# Mutations in a nanobody designed against an Hpt domain-containing protein

The target is an Hpt domain-containing protein from Paracoccaceae.

Target sequence: MSGMIAWSRVNELREEIGNEDFDEVVALLLREVEEVIGRLRDAPEIERMEADLHFVKGSALNLGFRSLAELCDLGERQCAAGAANEVRLEEIIGAYERSKTRFQSEMPRFLGS

Starting nanobody, numbered sequentially along the chain: DVQLVESGGGLVHPGGSLRLSCAASGRFFSFKTFGWFRQAPGKDREFVAAIRRNSGSTYYADSVQGRFTISRDNDKNSVYLQMNSLKPEDTAVYYCAATYLSGGVRSSDYYPYWGRGTQVTVSS

Here is the predicted structure of the unmutated complex.
Amino acid sequence: MSGMIAWSRVNELREEIGNEDFDEVVALLLREVEEVIGRLRDAPEIERMEADLHFVKGSALNLGFRSLAELCDLGERQCAAGAANEVRLEEIIGAYERSKTRFQSEMPRFLGS
Amino acid sequence: DVQLVESGGGLVHPGGSLRLSCAASGRFFSFKTFGWFRQAPGKDREFVAAIRRNSGSTYYADSVQGRFTISRDNDKNSVYLQMNSLKPEDTAVYYCAATYLSGGVRSSDYYPYWGRGTQVTVSS
Repeated sequence: MSGMIAWSRVNELREEIGNEDFDEVVALLLREVEEVIGRLRDAPEIERMEADLHFVKGSALNLGFRSLAELCDLGERQCAAGAANEVRLEEIIGAYERSKTRFQSEMPRFLGS
Repeated sequence: DVQLVESGGGLVHPGGSLRLSCAASGRFFSFKTFGWFRQAPGKDREFVAAIRRNSGSTYYADSVQGRFTISRDNDKNSVYLQMNSLKPEDTAVYYCAATYLSGGVRSSDYYPYWGRGTQVTVSS
């Protein structure tokens, strides 16, 4: 509906790196993003937030998680402007969880065999 | 775990040369693009150079074109930045970055993986 996942981007990634590497890259990205999301949820640190949001944004762009990337971009800009306290962490965390769930449940349909 | 480690920074006189190295642990062959970025005190991080791992295609910021050369060594899981004819305005922390994307190589937004950086100081 909202284009939460850019499946054309996901297919481009798969074609660029190959089927075998694609599964490993996705697993690696998701694992590392989960660590950062967990830190943002449990013990956010103002001094790390800009870098953490940049990492999640870059990972989201690689995975085609469009909505997550947009939220992280806004949050990163807020940190750069000295407004880290305005970052909507719950929205970012929720967008990640919804994107991951959608990605895992729909990937076989959109990427085919 | 993916880890990028830069080395080779230091103090050099104007006109001198330095060679930066970036050793990638983990999934070196899965990355499509490696980049070098730099950040001078009080300034935003800016693009320096990028290389596509498979094709070897290279990209440079205008300010370093002709002076800097990016390269890779797939056998050593490493990327290099040869910096010649260094100027005081090249003084910065230099960061190695990696991404699985082939597009957007000039934008830091597209690189999720970054090293800690290595200091380059060009001064008389």

All structures and changes in binding described here are computed predictions, not measurements.

1. Y100->H, in the binder's CDR3, makes predicted binding far weaker than that of the starting design. The tyrosine lies against target V25, L29 and N62, with a backbone hydrogen bond to N62, whereas the mutant cannot be placed reliably on the target. The smaller, more polar histidine is probably a poor match for this largely hydrophobic patch.

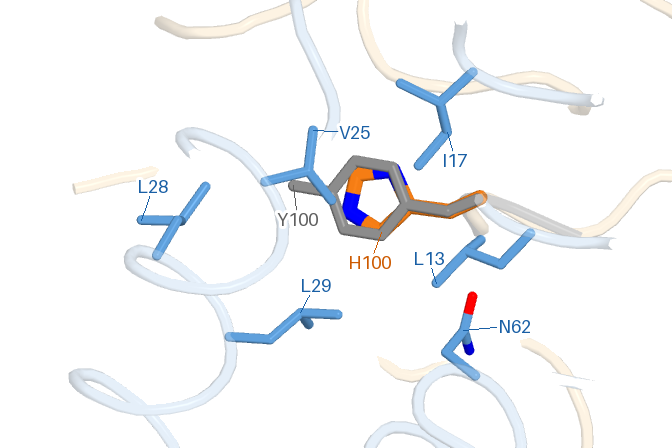
Y100->H near target V25, L29 and N62, with the old side chain in gray, the new one in orange and target residues in blue. These views use one predicted model apiece and draw its polar contacts as dashes; the discussion ignores those that don't recur across predictions.

2. R27->G, S108->L and Y113->R together score far below the starting design. Originally, binder R27 forms a salt bridge with target E24, S108 makes a backbone hydrogen bond to target H54, and Y113 covers target L29 and F55 while hydrogen bonding to E32. The mutant has no dependable binding mode, and the loss cannot be assigned to any one mutation.

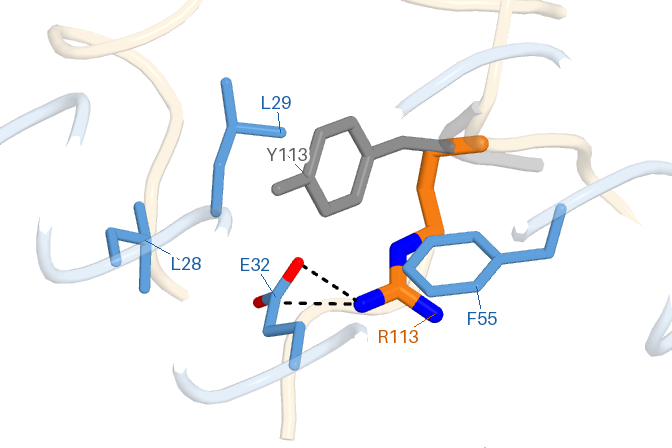
Y113->R with target L28, L29, E32 and F55.

3. S102->N in CDR3 leaves predicted binding about the same. Serine hydrogen bonds to target E16; asparagine rests against that residue and makes a backbone hydrogen bond to it, while binder L101 loses its backbone bond to target N62. These changes may offset each other, and serine is retained.

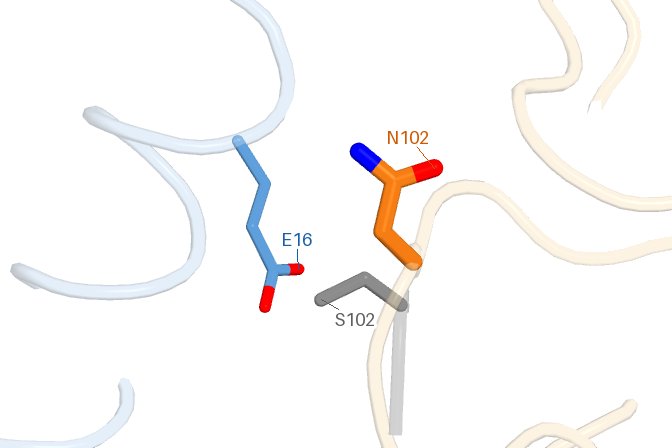
S102->N beside target E16.

4. With S30->G in CDR1, the mutant scores about level with the starting design. Serine only grazes target I17, D21 and V25, and glycine makes no lasting contact, so there appears to be little to lose. The mutation is not kept.

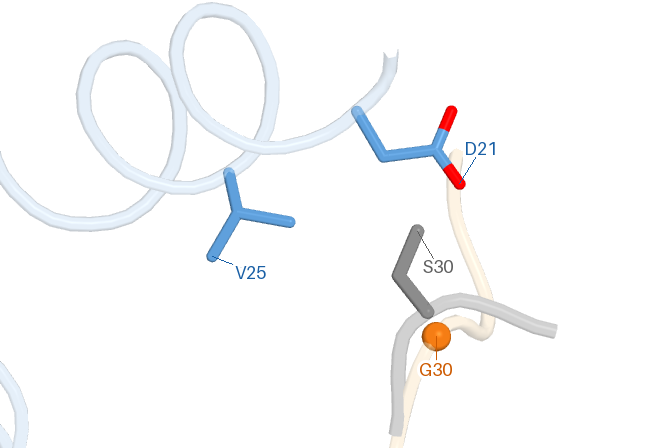
S30->G with target D21 and V25.

5. K32->R in CDR1 gives stronger predicted binding, and the mutant becomes the best design so far. Like lysine, arginine hydrogen bonds to the backbone of target E16 and lies against I17, although packing against E16 is lost. Its guanidinium group may offer better bonding geometry, but the contacts do not clearly explain the gain.

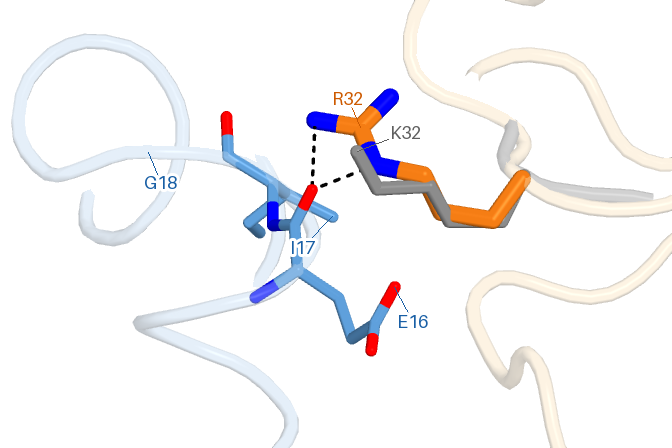
K32->R with target E16, I17 and G18.

6. P112->A in CDR3 is far inferior by the score to the best design so far. Proline sits against target F55 and G58, and with alanine no reliable complex is predicted. The ring probably fills the space over the glycine, which has no side chain, and may also hold the loop in shape.

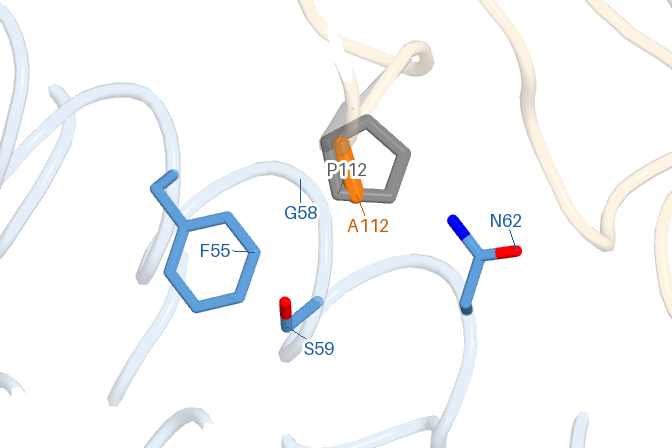
P112->A, overlaid on the earlier design's pose, with target F55, G58, S59 and N62.

7. S30->Y scores above the best design so far and is carried forward. Where serine merely brushes target D21 and V25, tyrosine packs against D21, E24 and V25 and hydrogen bonds to E24. Binder R27 also gains contact with target L28. A long aromatic side chain with a polar tip seems well suited to this mixed acidic and hydrophobic stretch of helix.

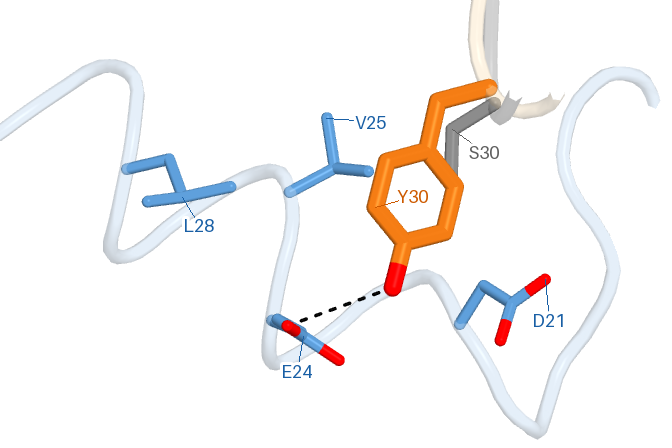
S30->Y with target D21, E24, V25 and L28.

8. Combining R27->V, S108->K and Y113->K makes predicted binding far weaker. Binder position 27 loses its packing on target L28 and its salt bridge, here with E32, and position 113 loses contact with target E32 and F55. K108 preserves the backbone bond to target H54. Binder Y30 also releases target D21 and E24, and new packing by binder F28 and F31 evidently does not compensate. The individual effects are not separable.

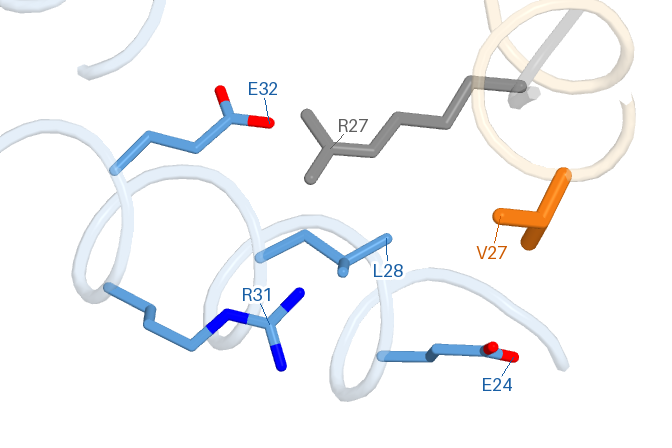
R27->V with target E24, L28, R31 and E32.

9. Y110->E in CDR3 scores below the best design so far. Glutamate keeps the backbone hydrogen bond to target N62 but exchanges packing on target L61 for a salt bridge with R9. Binder L101 meanwhile shifts from target R9 to L13. The new ion pair apparently does not repay the cost of placing a carboxylate here.

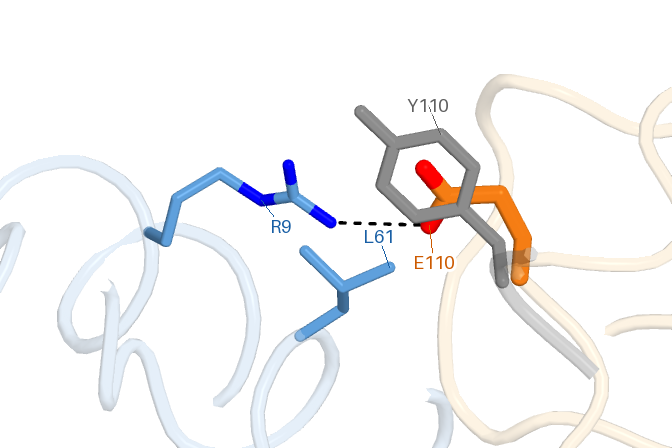
Y110->E with target R9 and L61.

10. R32->Y produces no appreciable change in predicted binding, and arginine stays. Tyrosine gives up the packing and hydrogen bond with target E16 and finds no stable partner. Elsewhere in CDR1, R27 moves its salt bridge from target E32 to E24, and F28 settles against target E24 and V25. This rearrangement may make up for the loss.

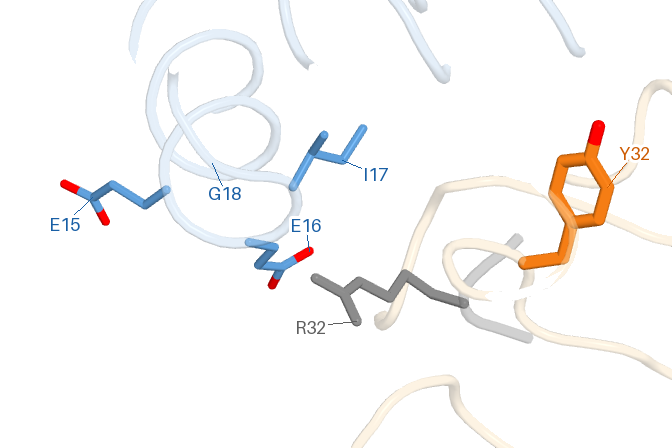
R32->Y with target E15, E16, I17 and G18.

11. After Y110->D, predicted binding is far weaker than for the best design so far. The backbone bond to target N62 survives, but contact with target L61 is lost, and the shorter aspartate does not form the salt bridge seen with glutamate. An uncompensated negative charge beside binder D109 could explain the larger penalty.

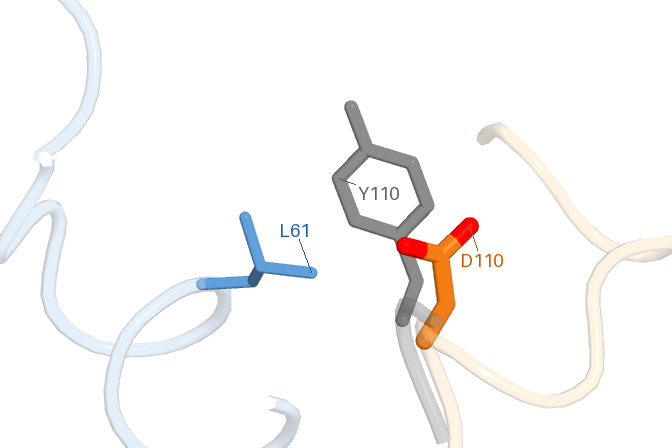
Y110->D beside target L61.

12. The double mutant Y100->R, L101->N is far inferior by the score. In the best design so far, Y100 contacts target I17, V25, L29 and N62, and L101 contacts target R9 and N62; the mutant's placement is uncertain. Putting charged and polar groups into this hydrophobic part of CDR3 is a likely cause, though neither mutation is tested alone.

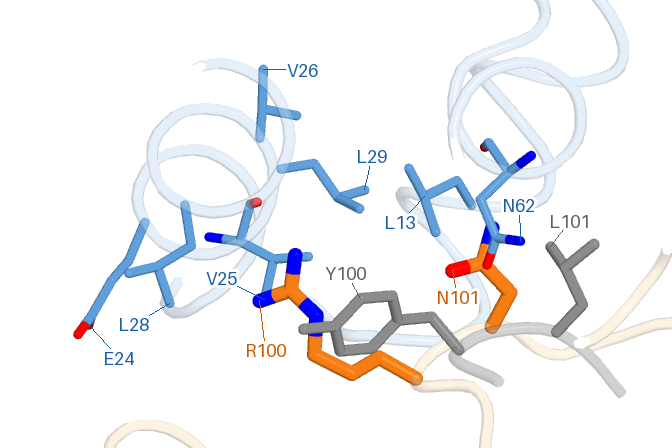
Y100->R and L101->N, overlaid on the earlier design's pose, near target L13, V25, L29 and N62.

13. Y100->F, S108->G and Y111->E jointly score far below the best design so far. Binder S108 and Y111 normally make backbone hydrogen bonds to target H54, but the mutant yields no trustworthy complex for comparison. The missing hydroxyl at 100, greater flexibility at 108 and new charge at 111 could each contribute.

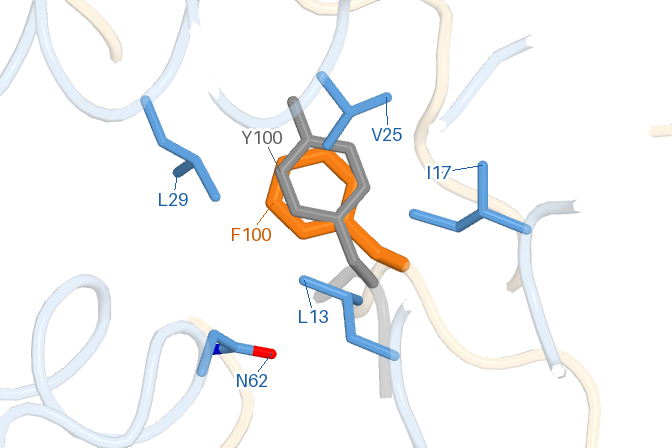
Y100->F with target L13, I17, V25, L29 and N62.

14. Y110->N is about equal by the score and is not adopted. Like aspartate, asparagine keeps the backbone bond to target N62 and loses contact with L61. Because the two are similar in size, the penalty for acidic residues here probably arises from their charge more than from the lost packing.

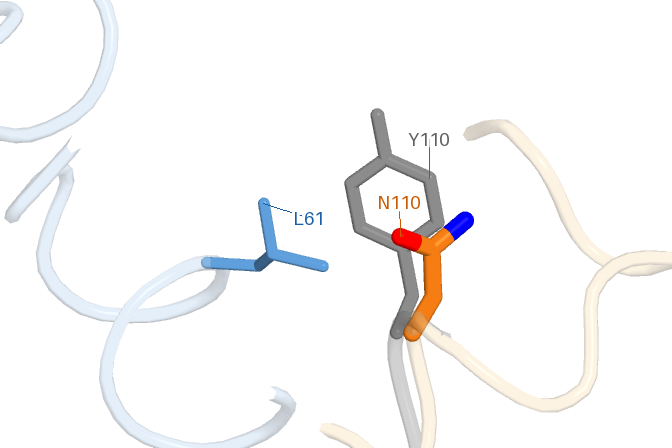
Y110->N beside target L61.

15. With G103->T and Y110->W, both in CDR3, predicted binding is stronger, and the pair is carried forward. Threonine packs against and hydrogen bonds to target R9, where glycine had no lasting contact. Tryptophan retains the interactions with target L61 and N62 and also reaches R9. Binder L101 gains packing on target L13, and binder S102 a backbone bond to target E16. Fuller coverage around R9 plausibly helps, but neither mutation can be credited alone.

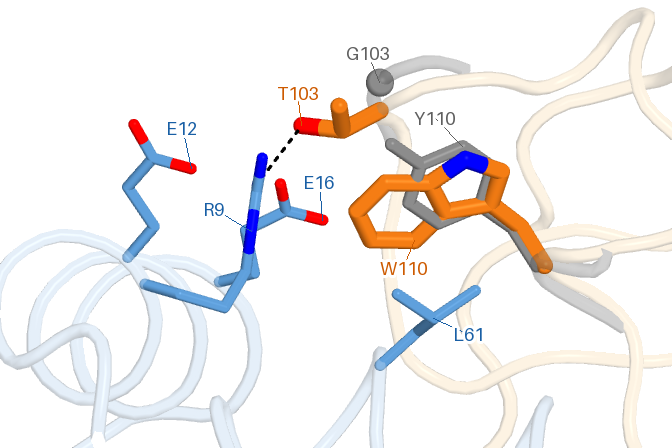
G103->T and Y110->W with target R9, E12, E16 and L61.

16. The mutant carrying F31->L, N54->R and G104->S is superior by the score and becomes the best design so far. Binder positions 31 and 104 have no persistent target contact before or after, and R54 in CDR2 only skims target E16 and I17. Binder L101 gains packing on target E12 and trades packing on N62 for a backbone bond, while binder R27 and S102 lose polar contacts. These shifts do not readily explain the improvement, which may be indirect.

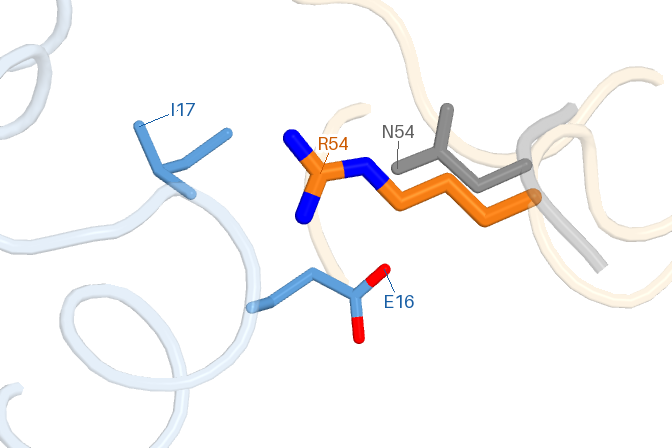
N54->R with target E16 and I17.

17. Y30->T gives weaker predicted binding, so tyrosine remains. Threonine still touches target V25 but loses the packing on D21 and E24 and the hydrogen bond to E24. As with serine, its hydroxyl probably sits too close to the backbone to reach as far as that of tyrosine.

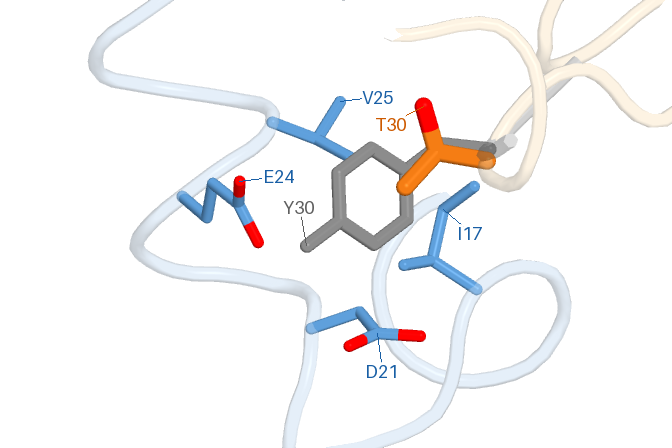
Y30->T with target I17, D21, E24 and V25.

18. R32->H with D109->R scores far below the best design so far. Beforehand, binder R32 hydrogen bonds to the backbone of target E16 and I17, and D109 in CDR3 forms a salt bridge with target K57, close to the acidic D73 and E76. No convincing complex is predicted afterwards. Repulsion between the new arginine and K57 is plausible, although the histidine may also contribute.

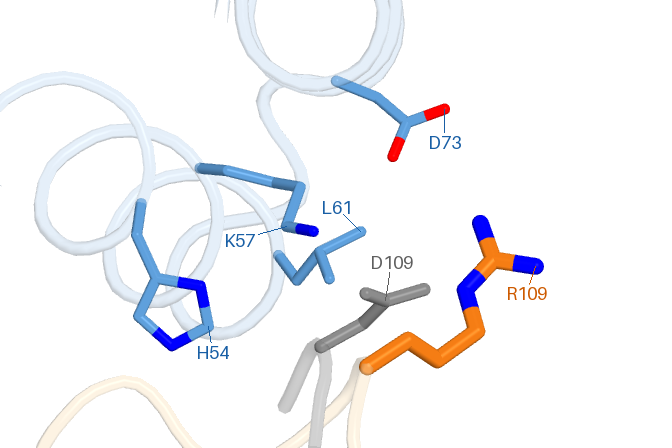
D109->R with target H54, K57, L61 and D73.

19. R32->N with D109->E is inferior by the score. Asparagine hydrogen bonds to target E16 but no longer engages I17. Glutamate loses the salt bridge with target K57 and rests on L61, still close to the like-charged D73. Side-chain length may therefore matter at both positions, though their effects cannot be separated.

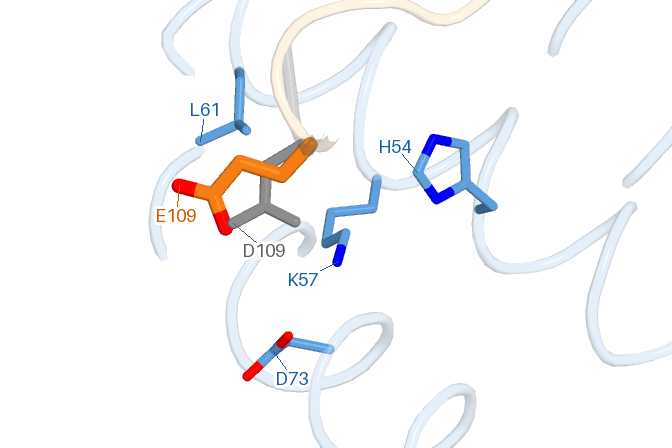
D109->E with target H54, K57, L61 and D73.

The best design overall is mutant 16, which carries S30->Y, F31->L, K32->R, N54->R, G103->T, G104->S and Y110->W. Its predicted binding is far stronger than that of the starting design, and its interface is modelled with confidence.

Final sequence: DVQLVESGGGLVHPGGSLRLSCAASGRFFYLRTFGWFRQAPGKDREFVAAIRRRSGSTYYADSVQGRFTISRDNDKNSVYLQMNSLKPEDTAVYYCAATYLSTSVRSSDWYPYWGRGTQVTVSS

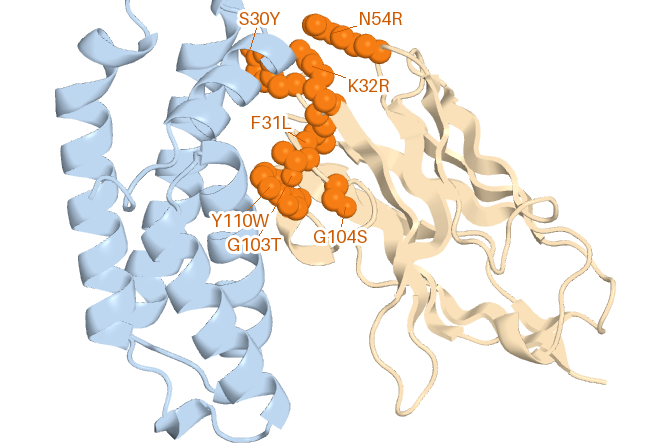
The final complex, with the target in pale blue, the binder in pale orange and side chains that differ from the start as orange spheres.

Against this target, the predictions favor a CDR3 that lays aromatic and hydrophobic side chains on the helices. Binder Y100 covers target I17, V25 and L29, L101 meets target E12 and L13, and P112 and Y113 lie on target F55. Hydrogen bonds to target H54 and N62, many through the backbone, surround this core, and binder D109 pairs with target K57. Single mutations support keeping Y100 and P112, whereas the evidence for L101, D109 and Y113 comes from combinations.

Around the core, the predictions favor tyrosine at binder position 30 to reach target D21, E24 and V25. Arginine is preferred over lysine at 32, although tyrosine does about as well as arginine. Position 110 does best uncharged, and tryptophan there together with threonine at 103 extends the interface over target R9. The predictions disfavor acidic residues at 110, short side chains at 30, histidine at 100, alanine at 112, and combinations that put charges into the hydrophobic core or remove the salt bridge to target K57.